Interviewer: The target is a GAF domain-containing protein from Chitinophaga, possibly just one domain of it: MHYTSNIPASLLPDNEKERLQHLYRYEILNTAPEEIYDNIARKAMGIFNTPIACVNFVDRDHVFFKSHVGDEGCTVLPRYASFCSIAIHNRPVTVFPDTHQFPQLRANPFANGINDDNQAVRFYVGAPLRTPEGTQIGTVCAVDNVAHPSITEAQALQLFALASQVMDELNMRLRVRSLLKGKSLN

The starting design is a 69-residue minibinder: MKNYSNFTKIAIILFLLVKFYLEHGGNFTEEELKDYVLEKAEDEEEKEDFKKLQNKAIDYFKLVYKFKN

Folding the sequences together gives this model.
């Protein structure tokens, strides 16, 4: 089924068309899980002591989870319901110490306790995946069903550095792929 | 049918809501939206689960998307 984006303008960055072009060149969407990204997610989990952490990419209509460590259930979520769709607007990190303290998040079905409070996302922290051009194509994030009153500056810098490590890997792969295409002329 | 978590069922419902919105151009009632969600359940157990879960998803969808009542 072809699926035209209808994401409300309030959820779209100013440069959405360019952002998607930059995302698509990495050819990372709908690919198998890889240990390098799982290791980065596990480090984020450790920084914040959370049960779940992710490396994800914000596509036109959905969020693709390249890594979803901890209590994994889905590889995609609708973009309009994902906290990562908010986080790609911000830097160096997006922090919701308690989602219930934010009116725009409280109505979100993942935040308001789908079947009980122990499954509700109460804490969210995400660092954007920034391309060399400055577009933000996804996040490294950690989530918890328990609120965290705050994060430290050191934790924020550590998460931002993990997001940079994801981008270093993607940029290296892009460069290598470009060189190999050049060699195919032999 | 798979034994999906409620998290996954909510995600499925949220995808169904956008799919219906795109197919009808925002020209439908909330009742039509609810009927669509229940129609797409794969069995009676899932249909019963969707009945319990869809209102929170639809309430959020209405905050994000505009459509006729």
């Amino acid at each position: 089924m072809h699926y035209t984006s209808n994401i409300p303008a309030s959820l779209l960055p100013d440069n959405e068309k360019e952002r998607l072009q930059h995302l698509y060149r990495y050819e990372i969407l709908n690919t198998a899980p890889e240990e390098i990204y799982d290791n980065i997610a596990r480090k984020a989990m450790g920084i914040f002591n959370t049960p779940i952490a992710c490396v994800n990419f914000v596509d036109r209509d959905h969020v693709f989870f390249k890594s979803h460590v901890g209590d994994e259930g889905c590889t995609v979520l609708p973009r309009y319901a994902s906290f990562c769709s908010i986080a790609i607007h911000n830097r160096p990190v997006t922090v919701f110490p308690d989602t219930h303290q934010f009116p725009q998040l409280r109505a979100n079905p993942f935040a308001n306790g789908i079947n009980d409070d122990n499954q509700a996302v109460r804490f969210y922290v995400g660092a954007p995946l920034r391309t060399p051009e400055g577009t933000q194509i996804g996040t490294v994030c950690a989530v918890d069903n328990v609120a965290h009153p705050s994060i430290t500056e050191a934790q924020a810098l550590q998460l931002f550095a993990l997001a940079s490590q994801v981008m270093d890997e993607l940029n290296m792969r892009l460069r290598v792929r470009s060189l190999l295409k050049g060699k195919s002329l032999n | 049918m798979k034994n999906y978590s409620n998290f996954t069922k909510i995600a499925i419902i949220l995808f169904l809501l956008v799919k219906f919105y795109l197919e009808h151009g925002g020209n439908f009632t909330e009742e039509e939206l609810k009927d669509y969600v229940l129609e797409k359940a794969e069995d009676e157990e899932e249909k019963e689960d969707f009945k319990k879960l869809q209102n929170k998803a639809i309430d959020y969808f209405k905050l994000v998307y505009k459509f006729k009542n």

Where do they meet?

Designer: Every structure and change in binding here is a computed prediction, with nothing measured in the lab. The site is mostly loops and strands. From the binder's first helix, Phe7 and Ile10 touch target Phe110, Leu14 lies against target Pro78, Tyr80, Pro109 and Phe110, and Phe15 covers target His62, Val76, Leu77 and Pro78. From the third helix and the loop after it, Tyr60, Phe61, Val64 and Tyr65 gather around target Tyr80. Each step is compared with the reference, the best design so far.

Interviewer: Is F15H expected to enhance or reduce affinity?

Designer: It's expected to reduce it sharply. Binder Phe15 rests on a largely nonpolar patch around target Val76, Leu77 and Pro78, and with histidine there is no reliable bound arrangement. A smaller, more polar ring probably covers that patch poorly. The starting design remains the reference.

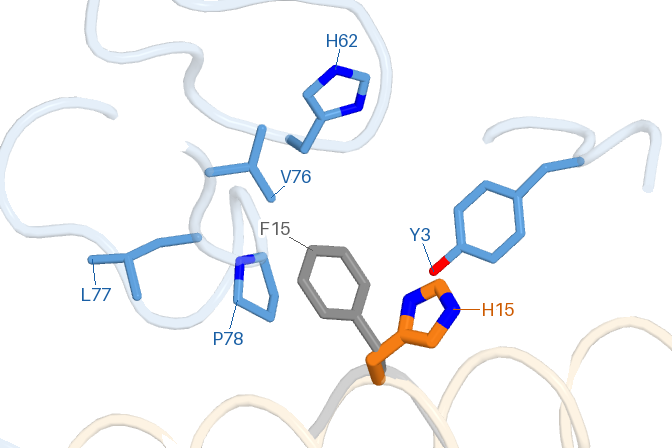
F15H overlaid on the earlier pose near target His62, Val76, Leu77 and Pro78, with the old side chain gray, the new one orange and target residues blue. Each close-up shows one of several predicted models, with close polar atoms joined by dashes; the discussion ignores those that don't recur across predictions.

Interviewer: Is V18K an upgrade over the reference?

Designer: Yes, it's a predicted upgrade. Binder Val18, in the first helix, leans on target Tyr80, whereas lysine reaches target Asp61 and forms a salt bridge. That charge pairing seems to outweigh two losses: binder Phe7's contact with target Cys74, and binder Tyr65's hydrogen bond to the backbone of target Asn6. V18K enters the reference.

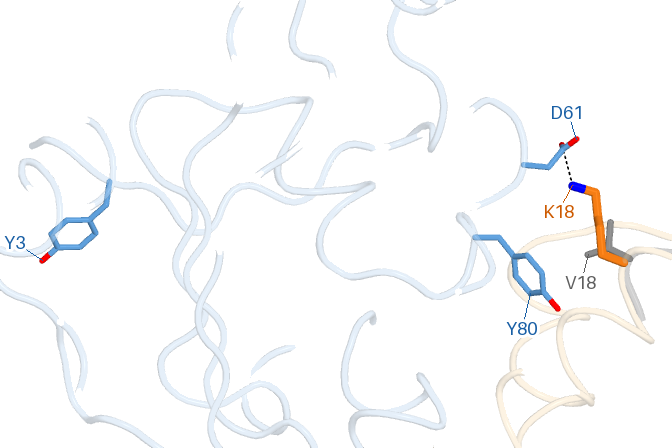
V18K beside target Tyr3, Asp61 and Tyr80.

Interviewer: Evaluate K56V: better binder, worse binder, or equivalent?

Designer: Equivalent, by the prediction. In the binder's third helix, Lys56 lies against target Ile114, and valine touches target Pro109 instead. This looks like an even trade of nonpolar contacts, and the reference keeps its lysine.

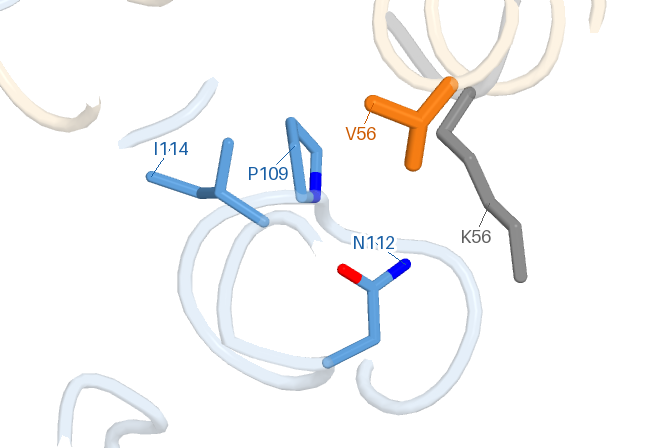
K56V with target Pro109, Asn112 and Ile114.

Interviewer: Would N6F+I10V disrupt binding?

Designer: No, the pair is predicted to enhance it. Binder Asn6, near the start of the first helix, only grazes target Ile114, Asn115 and Asp116, while phenylalanine settles against target Phe110, Gln119 and Ala120. A turn along, Val10 keeps isoleucine's contacts with target Pro109 and Phe110 but gives up Ile114. Binder Ser5 also gains a hydrogen bond to target Asp71, and binder Phe7 reaches target Ile52 and Val121.

The new ring may anchor this end of the helix, with the smaller valine making room, but their contributions can't be separated. Both carry forward.

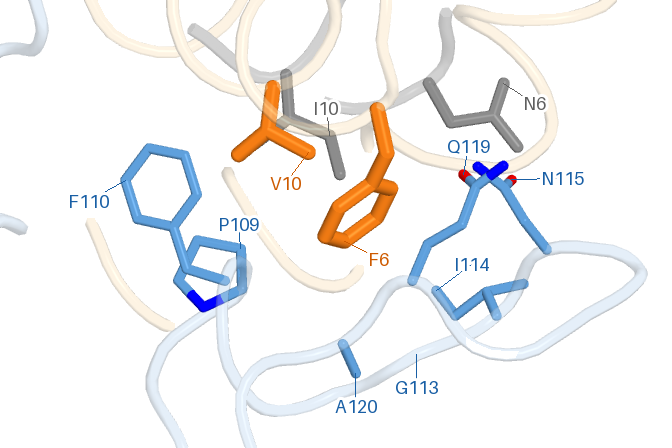
N6F+I10V among target Pro109, Phe110, Ile114, Asn115, Gln119 and Ala120.

Interviewer: Would A11L+K18L bind any differently from the reference?

Designer: Yes, more weakly in the model. Binder Ala11 touches target Leu77, and leucine adds Pro78. At binder position 18, leucine still meets target Asp61, but the salt bridge and the Tyr80 contact are gone. Binder Ser5 loses its hydrogen bond, and binder Phe6 slips off target Phe110 and Gln119. Binder Phe7 regains target Cys74 and binder Tyr60 hydrogen-bonds to target Asn108, evidently without making up the difference.

Losing the charge pair is a plausible cost, given what V18K does alone, though Leu11 may also push the helix out of place. Neither substitution stays.

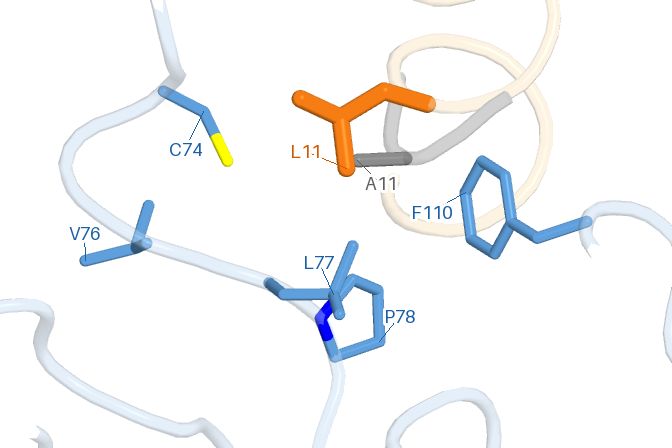
A11L next to target Cys74, Val76, Leu77, Pro78 and Phe110.

Interviewer: Pick the word for the V64F variant's binding: stronger or weaker?

Designer: Weaker, as predicted. Binder position 64, at the end of the third helix, touches target Tyr80 with either side chain, so the ring finds no new partner. Binder Tyr60 loses its hydrogen bond to the backbone of target Tyr80 and makes one to Asn108, while binder Ala57 leaves target Pro109. The extra bulk may unsettle the helix. Valine stays.

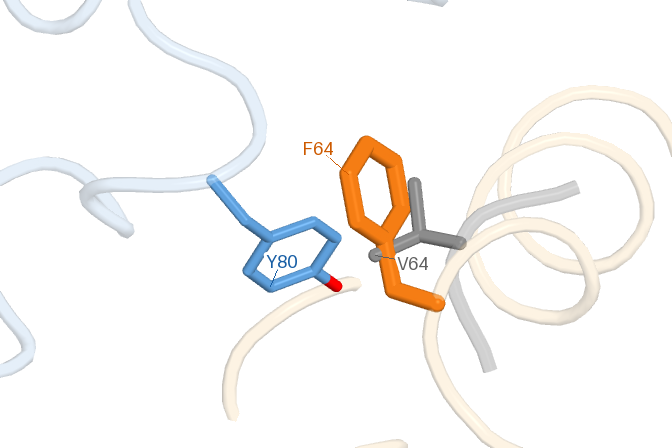
V64F beside target Tyr80.

Interviewer: Should we expect L17R to raise or lower affinity?

Designer: It's expected to lower it a great deal. Binder Leu17, in the first helix, just brushes target Tyr80, and arginine holds no lasting contact with the target. Binder Asp49 actually gains a contact with target Ile114, and binder Lys56 hydrogen-bonds to the backbone of target Gly113 and Ile114. These contacts don't explain the drop. Perhaps the leucine supports the binder's own fold, which a charged side chain would do poorly. The reference is unchanged.

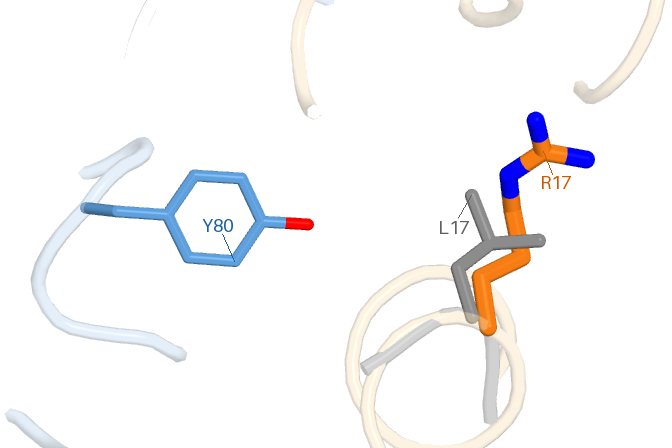
L17R near target Tyr80.

Interviewer: Does K56V+Y65F count as an upgrade?

Designer: Yes, the prediction makes it an upgrade. Binder position 56 moves from target Ile114 to Pro109 and Asn112. Binder position 65, in the loop after the third helix, sheds its hydroxyl and keeps its ring against target Tyr80.

Since K56V alone makes little difference earlier, it's tempting to credit Y65F, which removes a polar group that has no hydrogen bond to the target in the reference. But the reference has changed since that step, and Y65F isn't tested alone, so the gain belongs to the pair. Both are kept.

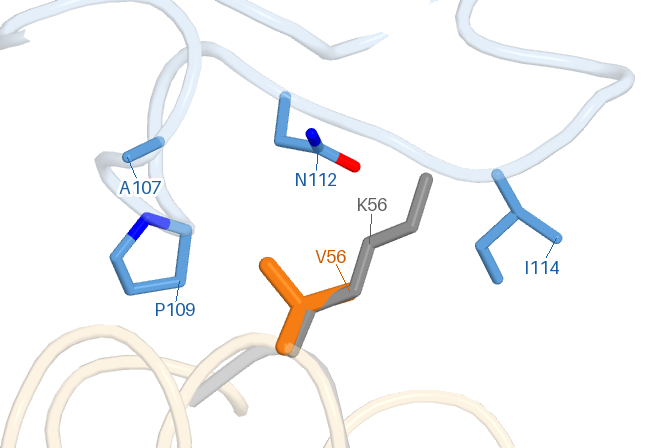
K56V with target Ala107, Pro109, Asn112 and Ile114.

Interviewer: How does K47Y rate: better, worse, or equivalent?

Designer: Its computed binding is equivalent. Binder position 47 is in the third helix but away from the interface, and neither lysine nor tyrosine engages the target consistently. The ring presumably has nothing to work with, and lysine stays.

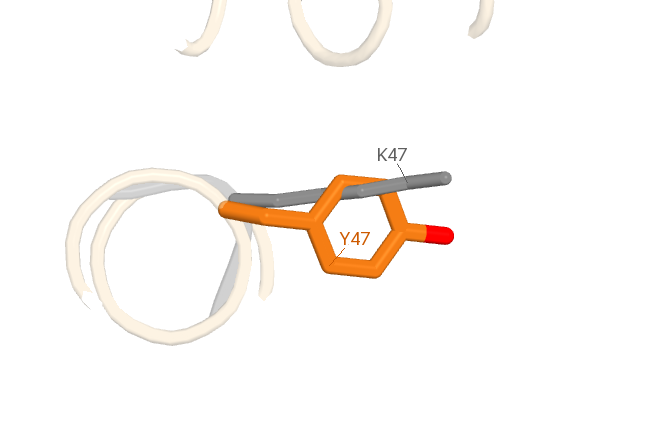
K47Y, with no target residue near enough to be drawn.

Interviewer: Would L53H disturb binding?

Designer: No, modelled binding improves. Binder Leu53, in the third helix, skims target Ile114, and histidine skims Asn115 instead. The clearer change is next door, where binder Lys52 comes to rest against target Asn115. A more polar residue may suit this edge of the site and let the helix approach the loop, though such light contacts make that tentative. L53H joins the reference.

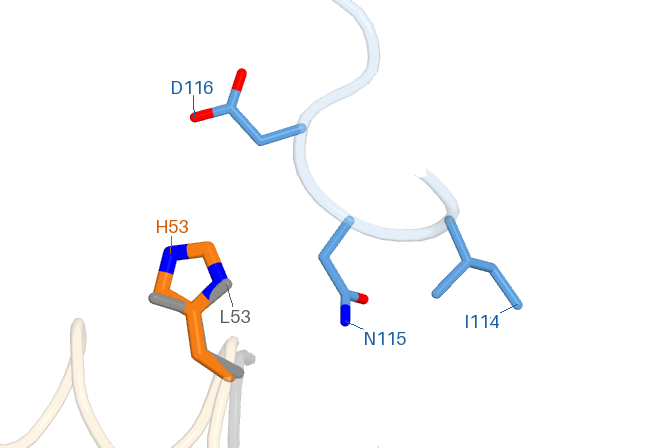
L53H alongside target Ile114, Asn115 and Asp116.

Interviewer: Would L14V+Y60L change how the binder holds the target?

Designer: Yes, it's predicted to bind far more weakly. Binder Leu14 spans target Pro78, Tyr80, Pro109 and Phe110, and its backbone hydrogen-bonds to Tyr80. Binder Tyr60 hydrogen-bonds to the backbone of target Tyr80 and touches that residue along with Ala81, Ala107, Asn108 and Pro109. With both replaced, no dependable pose emerges.

Valine has less reach than leucine, and leucine lacks tyrosine's ring and hydroxyl, so the pair probably hollows out the middle of the interface. Either or both could be responsible, and neither is kept.

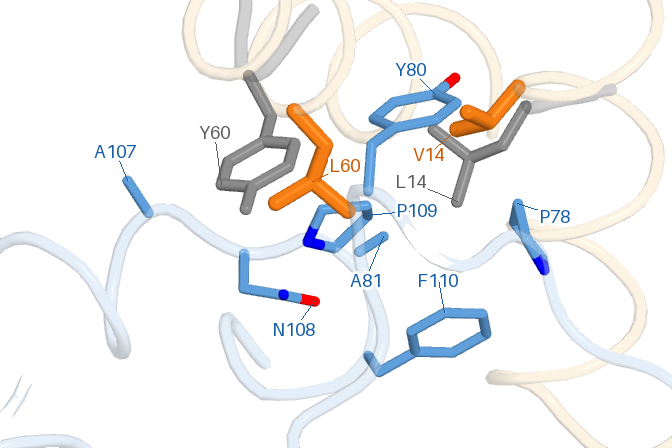
L14V+Y60L overlaid on the earlier pose, with target Pro78, Tyr80, Ala81, Ala107, Asn108, Pro109 and Phe110.

Interviewer: Stronger or weaker for L63I?

Designer: Neither; the prediction is about equal. At binder position 63, late in the third helix, both side chains only graze target Ala107. Moving a branch in so peripheral a residue seems to matter little, and the reference keeps leucine.

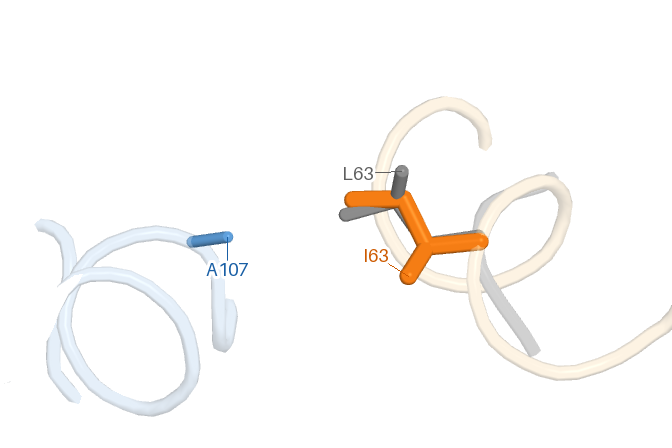
L63I near target Ala107.

Interviewer: Is F6W+L14Y expected to be affinity-enhancing or affinity-reducing?

Designer: It's expected to be strongly reducing. In the reference, binder Phe6 fits against target Phe110, Asp116, Gln119 and Ala120, and binder Leu14 fills the space between target Pro78, Tyr80, Pro109 and Phe110. The variant has no convincing placement on the target. Both replacements are larger and add a polar group, so crowding is plausible, but I can't assign it to one position. Both are dropped.

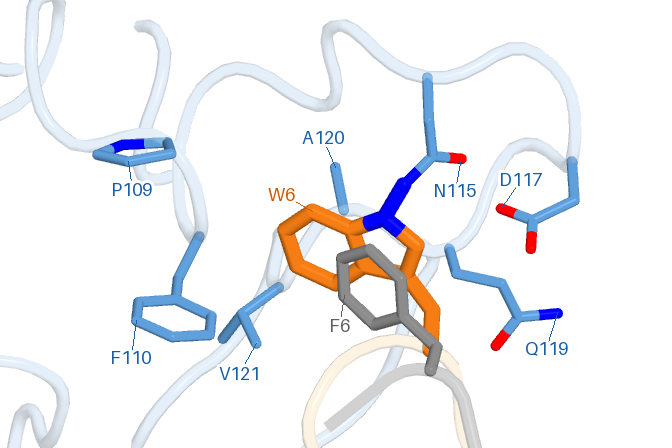
F6W among target Pro109, Phe110, Asn115, Gln119, Ala120 and Val121.

Interviewer: On the current reference, is V64F an upgrade?

Designer: No, it's a predicted downgrade again. Phenylalanine touches target Tyr80 just as valine does, and this time binder Lys18 loses its contact with that tyrosine. The lost contacts differ between the two steps, but both suggest that a large ring here disturbs the other residues sharing target Tyr80. Valine stays.

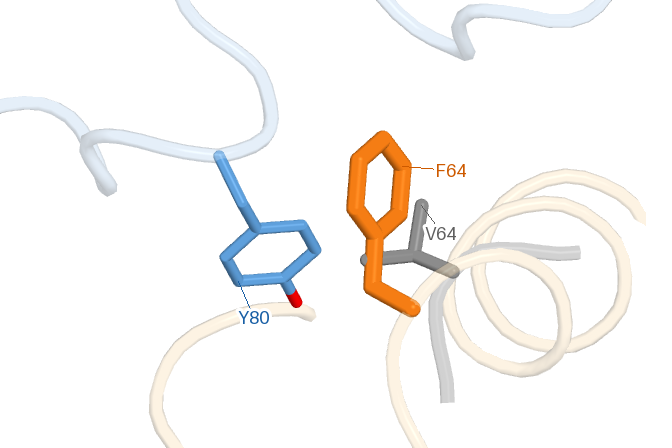
V64F against target Tyr80.

Interviewer: Evaluate L14M+A57R: better, worse, or equivalent?

Designer: A worse binder, in the prediction. Binder Met14 retains target Pro78, Tyr80 and Pro109 and the backbone hydrogen bond, but misses Phe110. Binder Ala57, in the third helix, sits against target Pro109, which arginine hardly reaches. Binder Lys52 also loses its backbone hydrogen bond to target Asn115, although binder Phe7 picks up target Val143.

Methionine may fill the space less fully, and a long, charged arginine may suit the proline less well than a methyl group. Their shares are unresolved, and neither carries forward.

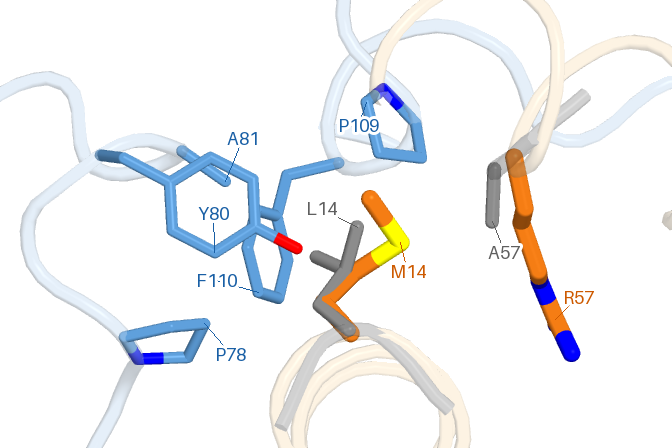
L14M+A57R with target Pro78, Tyr80, Ala81, Pro109 and Phe110.

Interviewer: Which design comes out best overall?

Designer: The one carrying N6F+I10V+V18K+L53H+K56V+Y65F: MKNYSFFTKVAIILFLLKKFYLEHGGNFTEEELKDYVLEKAEDEEEKEDFKKHQNVAIDYFKLVFKFKN

It's predicted to bind far better than the starting design, with a confidently modelled interface.

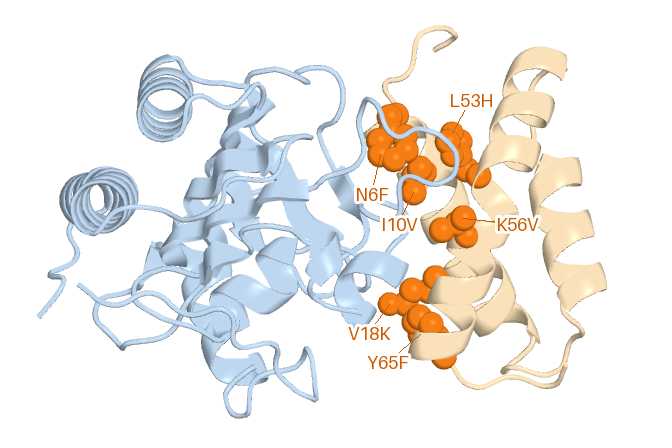
The final complex, with the target pale blue, the binder pale orange and side chains that differ from the start shown as orange spheres.

Interviewer: So what does this target want from a binder?

Designer: The predictions favor nonpolar side chains of the right size around target Tyr80, Pro109 and Phe110. Binder Leu14 and Tyr60 occupy the center, each also hydrogen-bonding with target Tyr80, though both are only ever changed alongside another residue. Binder Phe15 supplies a nonpolar ring for target Val76, Leu77 and Pro78. Binder Phe6 and Phe7, with a compact Val10, hold the end by target Phe110, while Phe61, Val64 and Phe65 surround target Tyr80, and small Val56 and Ala57 meet target Pro109.

At the edges, they favor polar partners: binder Lys18 for target Asp61, Ser5 for target Asp71, and Lys52 with His53 beside target Asn115.

They argue against histidine at binder position 15, arginine at 17 and phenylalanine at 64. Every pair that replaces binder Leu14 or removes the Lys18 charge also fares worse, and the substitutions at peripheral positions 47 and 63 bring no predicted gain.